Edits to a helical minibinder against a cytochrome c domain-containing protein

The starting design was a 73-residue minibinder that laid two helices across a mostly helical face of its target, a cytochrome c domain-containing protein from Alphaproteobacteria. All structures and effects described here came from computation, not from experiment.

Target sequence: MTRSIIAALLFAHAAPACDARAESADASKGSYAPGLADIMIMTQVRHAKLWLAGDVGNWDLADYEIDELKEGLEDVVKYFPKYKDVPVGQMIEGTIMTPIGEVEGAIKARDRARFVAAYNNLTAACNTCHQSANRPFIVIQRPTGSAFPNQSFAPKRP

Starting design: NKEELEAALAEAKRLIGIFSGKIVDLSEEIRNGAEDPKGKAKKVAKHAKAIEDHLIAIERIEKQLKEIEEAEQ

Predicted structure:
């Protein structure tokens, strides 16, 4: 008596074919291109190699690594200016580009003490930006050693 | 951890100072009839938004530092 009518009505009206799931699925098609997270993995590698080079005064390698780090972040500004509801391009411009310029200046001067201070500010700025973006669980720090056993960071011997 | 939070806090404050100075300079340029006043005004708006983002970071960092300190009691 009551069992068949109630069940049929509820599931027939709950046929939820109209959900916004289809429109949010379009974001997954863009995920085949390098997304923000993939660029940030490469940025993390560049950040680590930048320290390993600058710490020992390999200024040519440090210059290469900061240029590559800068280029990756510029690609975010240009191609992925928003990540969901977060204006990451604007935040990179307002947070990270100033410390990058300070590191570049220290490398150009070949000044290790200035490089160490600028690198620390760059590292802090990475974490400032993650806080602004409500990603406090992503914490960047100076590497404690090399994860690249197949690369020498030593400067060219005289 | 606590050291990274303290460094991020200090950097946010430092960047606020830098962008505040840029806003003052740009505002004076506009006031004095400099070239491209609309472009300069757009830069002022960008810098003000960056300062807002840094203030948000400061608020979140200070909350986290307070929680860490209370947990150490």
């Amino acid at each position: 008596m009551t069992r068949s009518i109630i069940a049929a009505l509820l599931f027939a009206h709950a046929a939820p074919a109209c959900d916004a799931r289809a429109e949010s699925a379009d974001a997954s098609k863009g995920s085949y291109a390098p997304g923000l997270a993939d660029i940030m993995i490469m940025t993390q590698v560049r950040h680590a190699k930048l320290w390993l080079a600058g710490d020992v005064g390999n200024w040519d390698l440090a210059d290469y690594e900061i240029d590559e780090l800068k280029e990756g972040l510029e690609d975010v500004v240009k191609y992925f200016p928003k990540y969901k509801d977060v204006p990451v391009g604007q935040m990179i411009e307002g947070t990270i580009m100033t410390p990058i310029g300070e590191v570049e200046g220290a490398i150009k001067a070949r000044d290790r003490a200035r490089f160490v201070a600028a690198y620390n500010n760059l590292t802090a700025a990475c974490n400032t930006c993650h806080q602004s973006a409500n990603r406090p669980f992503i914490v960047i720090q100076r590497p404690t050693g090399s994860a690249f056993p197949n690369q020498s960071f030593a400067p060219k011997r005289p | 951890n606590k050291e990274e939070l303290e460094a991020a806090l200090a950097e946010a404050k430092r960047l606020i100072g830098i962008f505040s100075g840029k806003i003052v300079d740009l505002s004076e340029e506009i006031r004095n009839g400099a070239e491209d006043p609309k472009g300069k005004a757009k830069k002022v708006a960008k810098h003000a938004k960056a300062i807002e983002d840094h203030l948000i970071a400061i608020e979140r960092i200070e909350k986290q530092l307070k929680e860490i300190e209370e947990a150490e009691q």

The binder's first helix ran from the target's Val139 and Gln141, past Asn121 to Thr128, and on to Gly94, Thr95 and Thr98, with binder Arg14 forming a salt bridge to target Glu102. The second helix met the target at Gln90 to Thr95 and Gln131 to Asn134. Each step edited the best design so far, called the parent, and was compared with it.

The first step combined F19R, D53P and R60Q. Binder Phe19 had rested on target Gly94, Asp53 had hydrogen bonded to target Gln90 and Ser132, and Arg60 had bonded to the target backbone at Gln131 and Ser132 while touching Asn134. The calculation strongly disfavored the variant, which had no reliable placement on the target. Proline lacks the backbone NH that a helix needs, making it a plausible culprit, though the edits were not separated.

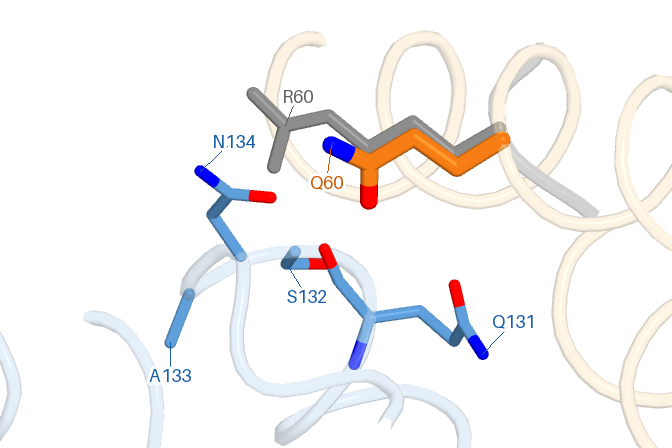
R60Q, laid onto the parent's pose, near target Gln131 to Asn134, with the old side chain gray, the new one orange and the target blue. The close-ups each come from a single predicted structure, whose polar contacts are dashed; a bond that most other predictions lack is treated as absent in the text.

Next came A7T, at a first-helix alanine that only grazed target Ala124. This edit was predicted to impair binding severely, and again no dependable pose emerged. Threonine branches close to the backbone and suits a helix less well than alanine, but so slight a contact does not explain so large a loss.

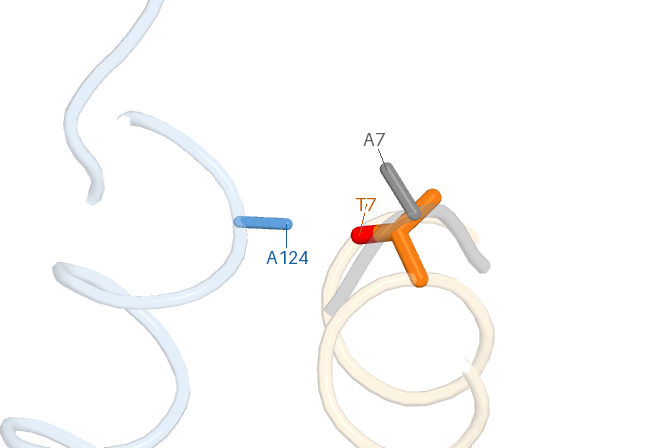
A7T beside target Ala124.

D53F replaced the second-helix aspartate that bonded to target Gln90 and, through a backbone hydrogen bond, to Ser132. The modelled interaction got stronger, and this variant became the parent. Phe53 kept the Ser132 bond and lay against the target's Pro87, Gln90 and Met91. Covering the nonpolar surfaces of proline and methionine with a ring was probably worth more than the lost bond to Gln90.

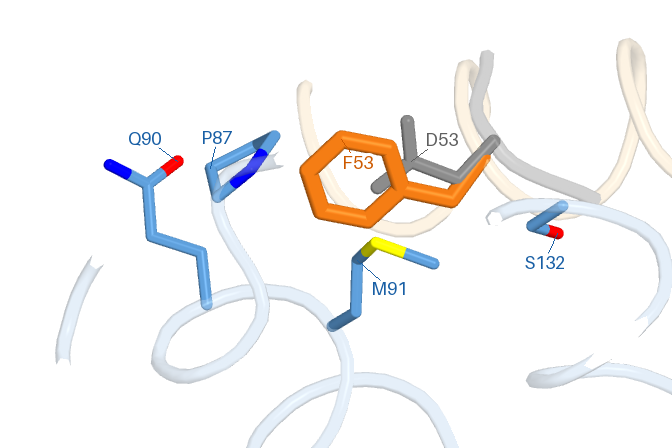
D53F with target Pro87, Gln90, Met91 and Ser132.

F53L then exchanged that ring, seated on target Pro87, Gln90 and Met91, for a smaller hydrophobic side chain. The modelled interface deteriorated sharply. Leucine retained Met91 and the Ser132 bond but no longer reached Pro87 or Gln90, suggesting that the patch needs breadth as well as hydrophobicity.

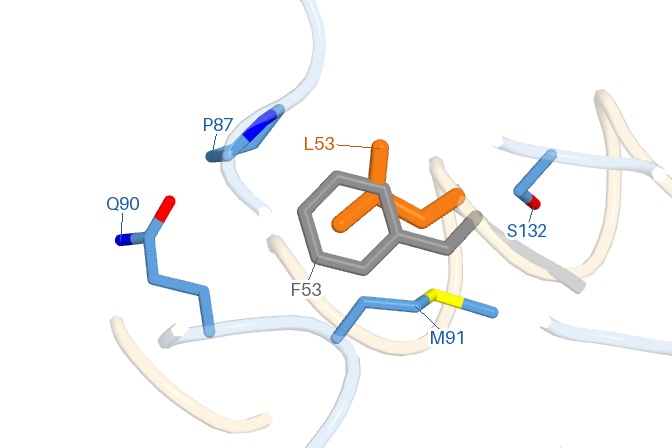
F53L with target Pro87, Gln90, Met91 and Ser132.

The following step made N1M, F19D and V24A together. Binder Asn1, at the chain's tip, had brushed target Val139, Phe19 had lain on target Gly94, and Val24 had no lasting contact. The combination was predicted to improve binding and was carried forward, along with Phe53, as the new parent. Met1 settled on Val139, neither Asp19 nor Ala24 held a contact, and binder Leu15 gained target Pro99. The added nonpolar packing may have helped, but no single edit can take the credit.

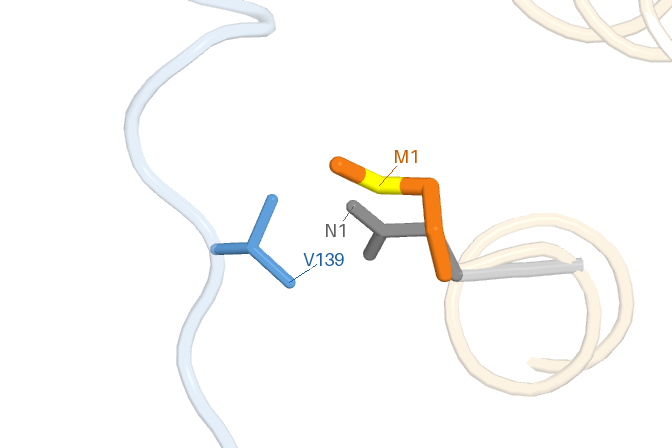
N1M beside target Val139.

E11W, K46I and F53Y were tried as a group. Binder Glu11 had lain along the target's Asn121, Ala124 and Ala125, Lys46 had paired with target Glu93, and Phe53 had covered the Pro87 patch. By the model, the result was much less likely to bind. Trp11 added target Pro99, Thr128 and a bond to the Thr95 backbone, Ile46 traded the salt bridge for contact with Gln90, and Tyr53 packed on Ser132 instead of Gln90. Meanwhile, binder Leu15 lost target Thr98 and Pro99, and binder Ala50 lost Gly94. The bulky tryptophan may have displaced Leu15, although any of the edits could have contributed.

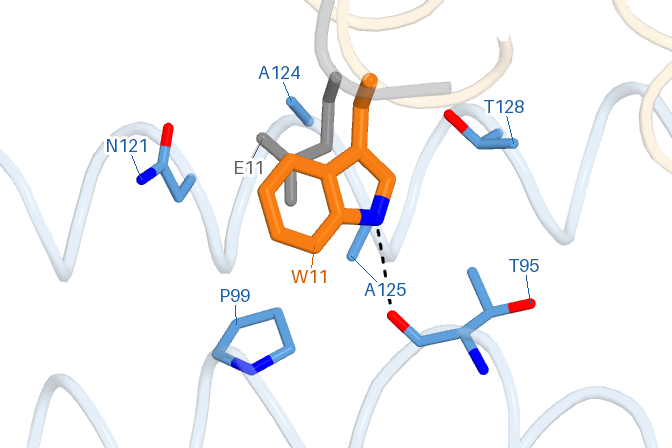
E11W among target Thr95, Pro99, Asn121, Ala124, Ala125 and Thr128.

A8L enlarged a first-helix alanine that sat against target Asn127 and made a backbone hydrogen bond with Thr128. The modelled interaction became far weaker. Leucine touched target Ala124, Asn127 and Gln131, but the Thr128 bond disappeared, binder Met1 and Glu4 left Val139, and binder Ala57 left Thr128. The chains seem to approach too closely here to accommodate a large side chain.

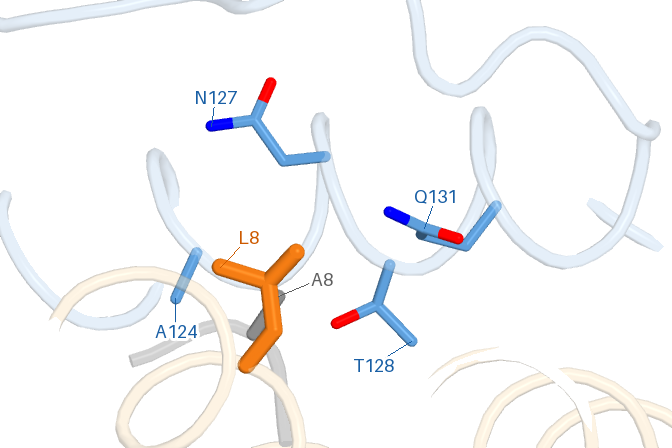
A8L with target Ala124, Asn127, Thr128 and Gln131.

L15Q put a polar group in place of the first-helix leucine resting on the target's Thr95, Thr98 and Pro99. It was heavily disfavored by the calculation. Glutamine kept Thr95 and Pro99 and bonded to the Thr95 backbone, but let go of Thr98. Threonine methyl groups and a proline ring offer a largely nonpolar surface, where the new bond probably could not repay the cost of taking an amide out of water.

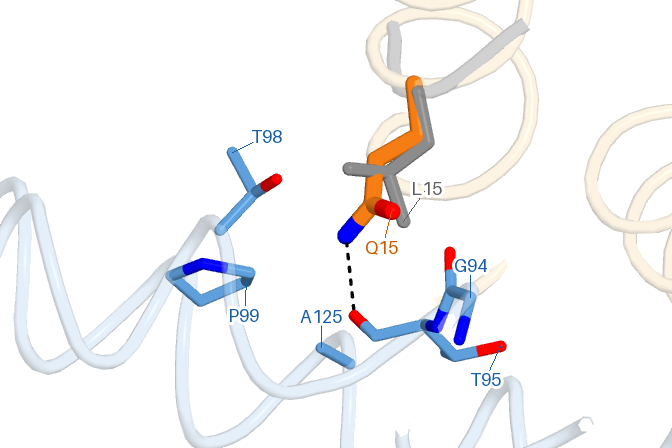
L15Q with target Thr95, Thr98 and Pro99.

E11Y changed only the glutamate lying along target Asn121, Ala124 and Ala125. The modelled interface deteriorated. Tyrosine left Asn121, reached Thr95, Pro99 and Thr128, and bonded to the Thr95 backbone. As with tryptophan, binder Leu15 lost target Thr98 and Pro99, and this time the salt bridge from binder Arg14 to target Glu102 also broke. A ring here apparently gains its contacts at its neighbors' expense.

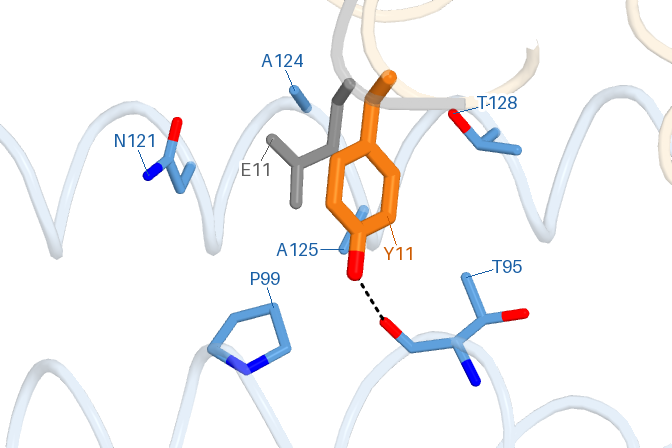
E11Y among target Thr95, Pro99, Asn121, Ala124, Ala125 and Thr128.

E11D shortened the same glutamate, on target Asn121, Ala124 and Ala125, while preserving its charge. A large loss of binding was predicted. Aspartate reached only Ala124, and the binder shifted, with Met1 and Glu4 leaving target Val139 and Ala8 moving from Asn127 to Gln131. Charge alone was not enough, and glutamate's extra carbon probably helps it span this surface.

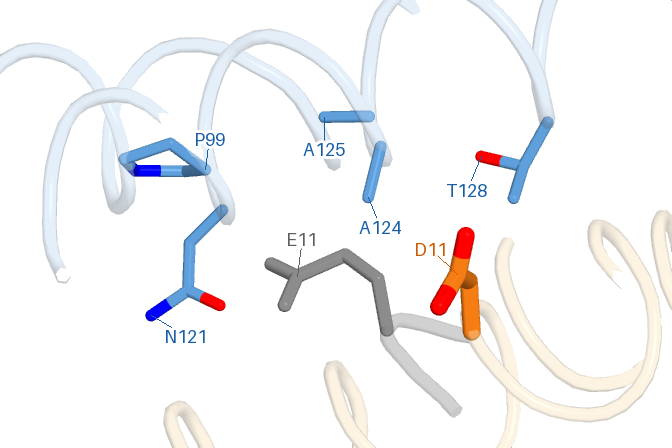
E11D near target Asn121, Ala124 and Ala125.

Another step joined A7Y, A8I and Q64H. Binder Ala7 had skimmed target Ala124, Ala8 had met Asn127 and Thr128, and Gln64 had hydrogen bonded to target Gln131. The model rated this variant far less likely to bind. In a shifted pose, Tyr7 found no stable partner, Ile8 touched Asn127 and Val139 without the Thr128 bond, and His64 lay on Pro136 instead of bonding to Gln131. Crowding at position 8 would fit the leucine result, but the blame cannot be divided among these edits.

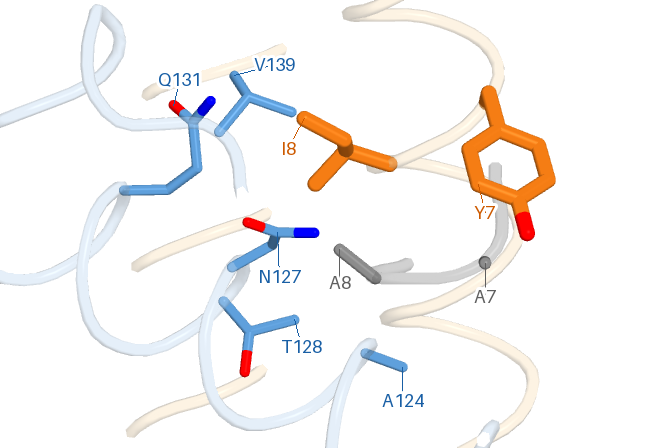
A8I and A7Y near target Ala124, Asn127, Thr128, Gln131 and Val139.

K49Y altered a second-helix lysine that made only glancing contact with target Gln90 in the parent. Predicted binding was essentially unchanged, so the parent stayed. Tyrosine did lean on Gln90, but a ring against a polar side chain, probably at the rim of the site, seemed to add little.

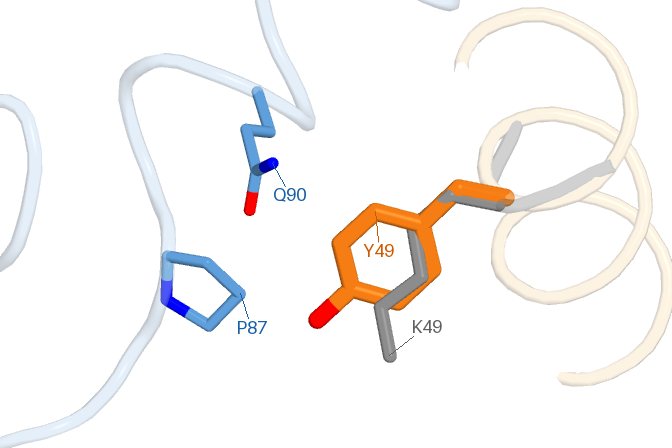
K49Y near target Pro87 and Gln90.

K46L removed the second-helix charge that paired with target Glu93. The modelled interaction remained about as strong, and the edit was not kept. Leucine lay against Glu93, and binder Ile18 picked up target Thr98. The salt bridge appeared dispensable, perhaps because water competes well for exposed charges.

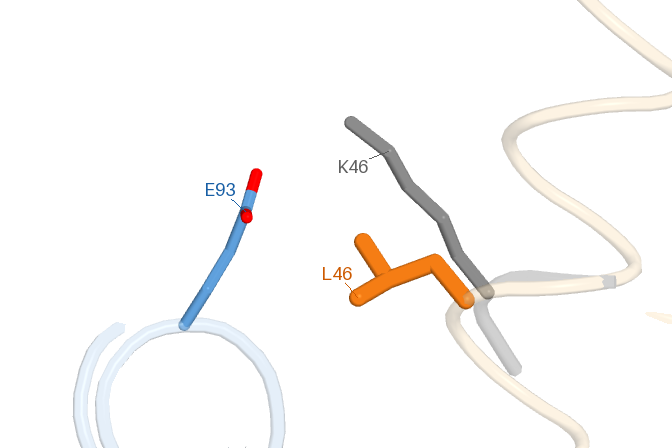
K46L beside target Glu93.

E4Q, G33E and F53D came together. Binder Glu4 had touched target Val139, Gly33 sat in a loop without steady contact, and Phe53 had covered target Pro87, Gln90 and Met91. The modelled interface deteriorated greatly. Gln4 stayed on Val139 and Glu33 found no partner, while Asp53 abandoned the patch and the Ser132 bond to touch Gly94 and bond to its backbone. Given the earlier single edits at position 53, losing the ring was the likeliest cause.

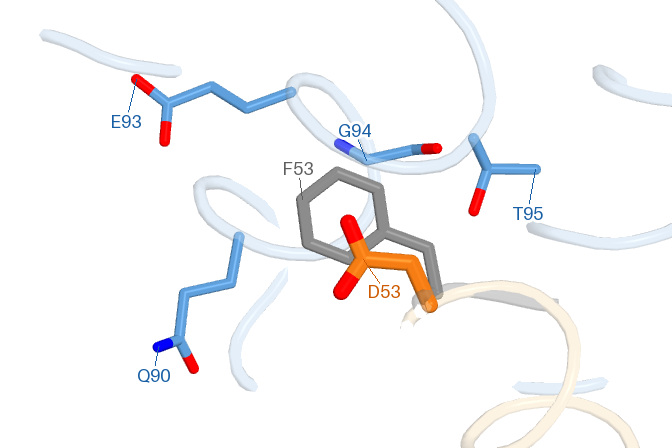
F53D, with the parent laid onto the new pose, near target Gln90, Glu93, Gly94 and Thr95.

R60K swapped the second-helix arginine that bonded to the target backbone at Gln131 and Ser132 and lay on Asn134. The calculation had no real preference, leaving the parent in place. Lysine merely brushed Gln131 and Asn134, while binder Ile18 again gained target Thr98. The arginine's bonds apparently mattered little, at least with a long, positive side chain retained.

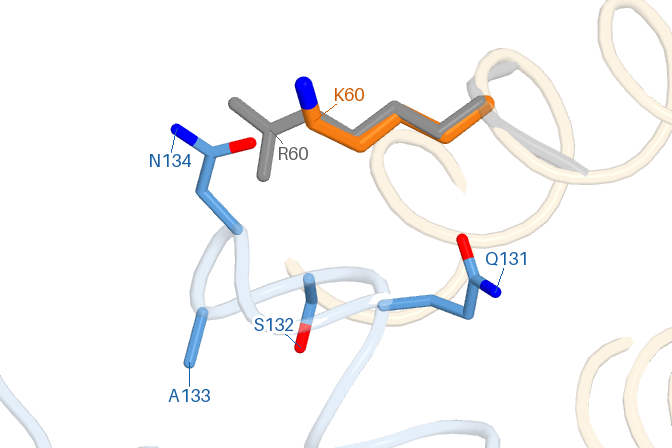
R60K near target Gln131 to Asn134.

E4Q, E11Q and K22Q replaced charged first-helix residues with amides. Glu4 had contacted target Val139, Glu11 had met Asn121, Ala124 and Ala125, and Lys22 had just reached Thr98. Together the edits were predicted to impair binding. Gln4 and Gln11 kept their partners, Gln22 held none, and binder Leu15 lost target Pro99. That loss or the altered charges may have mattered, but the contacts give no clear explanation.

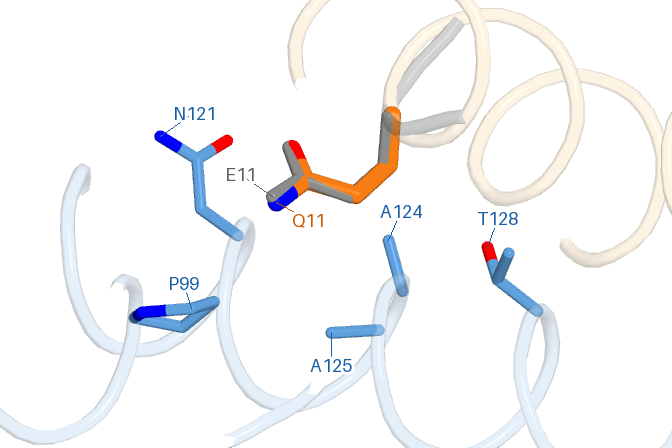
E11Q near target Pro99, Asn121, Ala124 and Ala125.

H54T replaced the second-helix histidine that bonded to the backbone of target Gly94 and rested on Thr95. The modelled interaction got much weaker. Threonine also bonded to Gly94 but packed there instead of on Thr95, and the binder moved, with Met1 and Glu4 losing target Val139 and Ala8 losing Asn127. The histidine ring probably helps set the spacing between the proteins, which the hydrogen bond alone could not do.

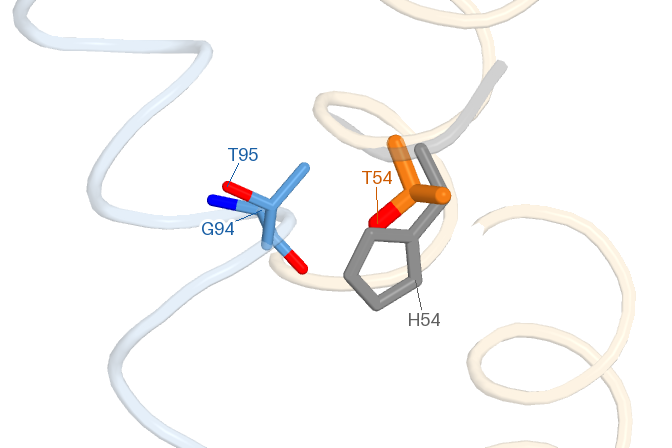
H54T, with the parent laid onto the new pose, beside target Gly94 and Thr95.

The best design overall carried N1M, F19D, V24A and D53F. The calculation favored it over the start by a wide margin, and its interface was predicted with confidence.

Final design: MKEELEAALAEAKRLIGIDSGKIADLSEEIRNGAEDPKGKAKKVAKHAKAIEFHLIAIERIEKQLKEIEEAEQ

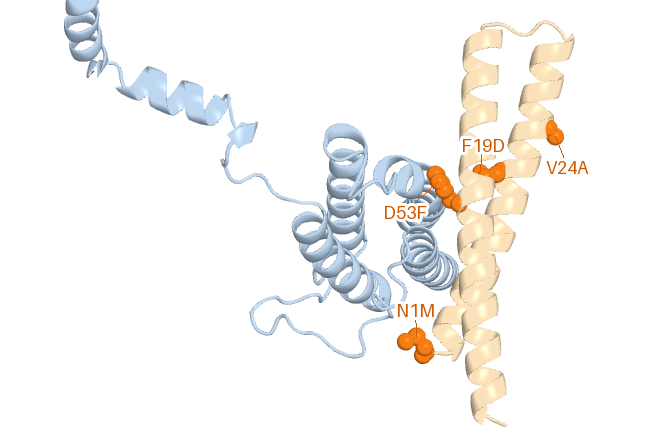
The final complex, with the target pale blue, the binder pale orange and side chains that differ from the start as orange spheres.

Against this target, the predictions favor phenylalanine at binder position 53, covering target Pro87, Gln90 and Met91, and a nonpolar leucine at 15, on target Thr95, Thr98 and Pro99. They favor histidine at 54 for both its bond to target Gly94 and its packing on Thr95, and glutamate at 11, long enough to span target Asn121, Ala124 and Ala125 yet slim enough to leave room for Leu15. Small alanines are preferred at 7 and 8. Methionine at 1, on target Val139, is worth keeping, though it was only tested together with Asp19 and Ala24. Positions 46, 49 and 60 each tolerated a substitution without predicted gain. The calculations argue against bulk at 8, rings or a shorter acid at 11, a polar residue at 15, and smaller side chains at 53 or 54.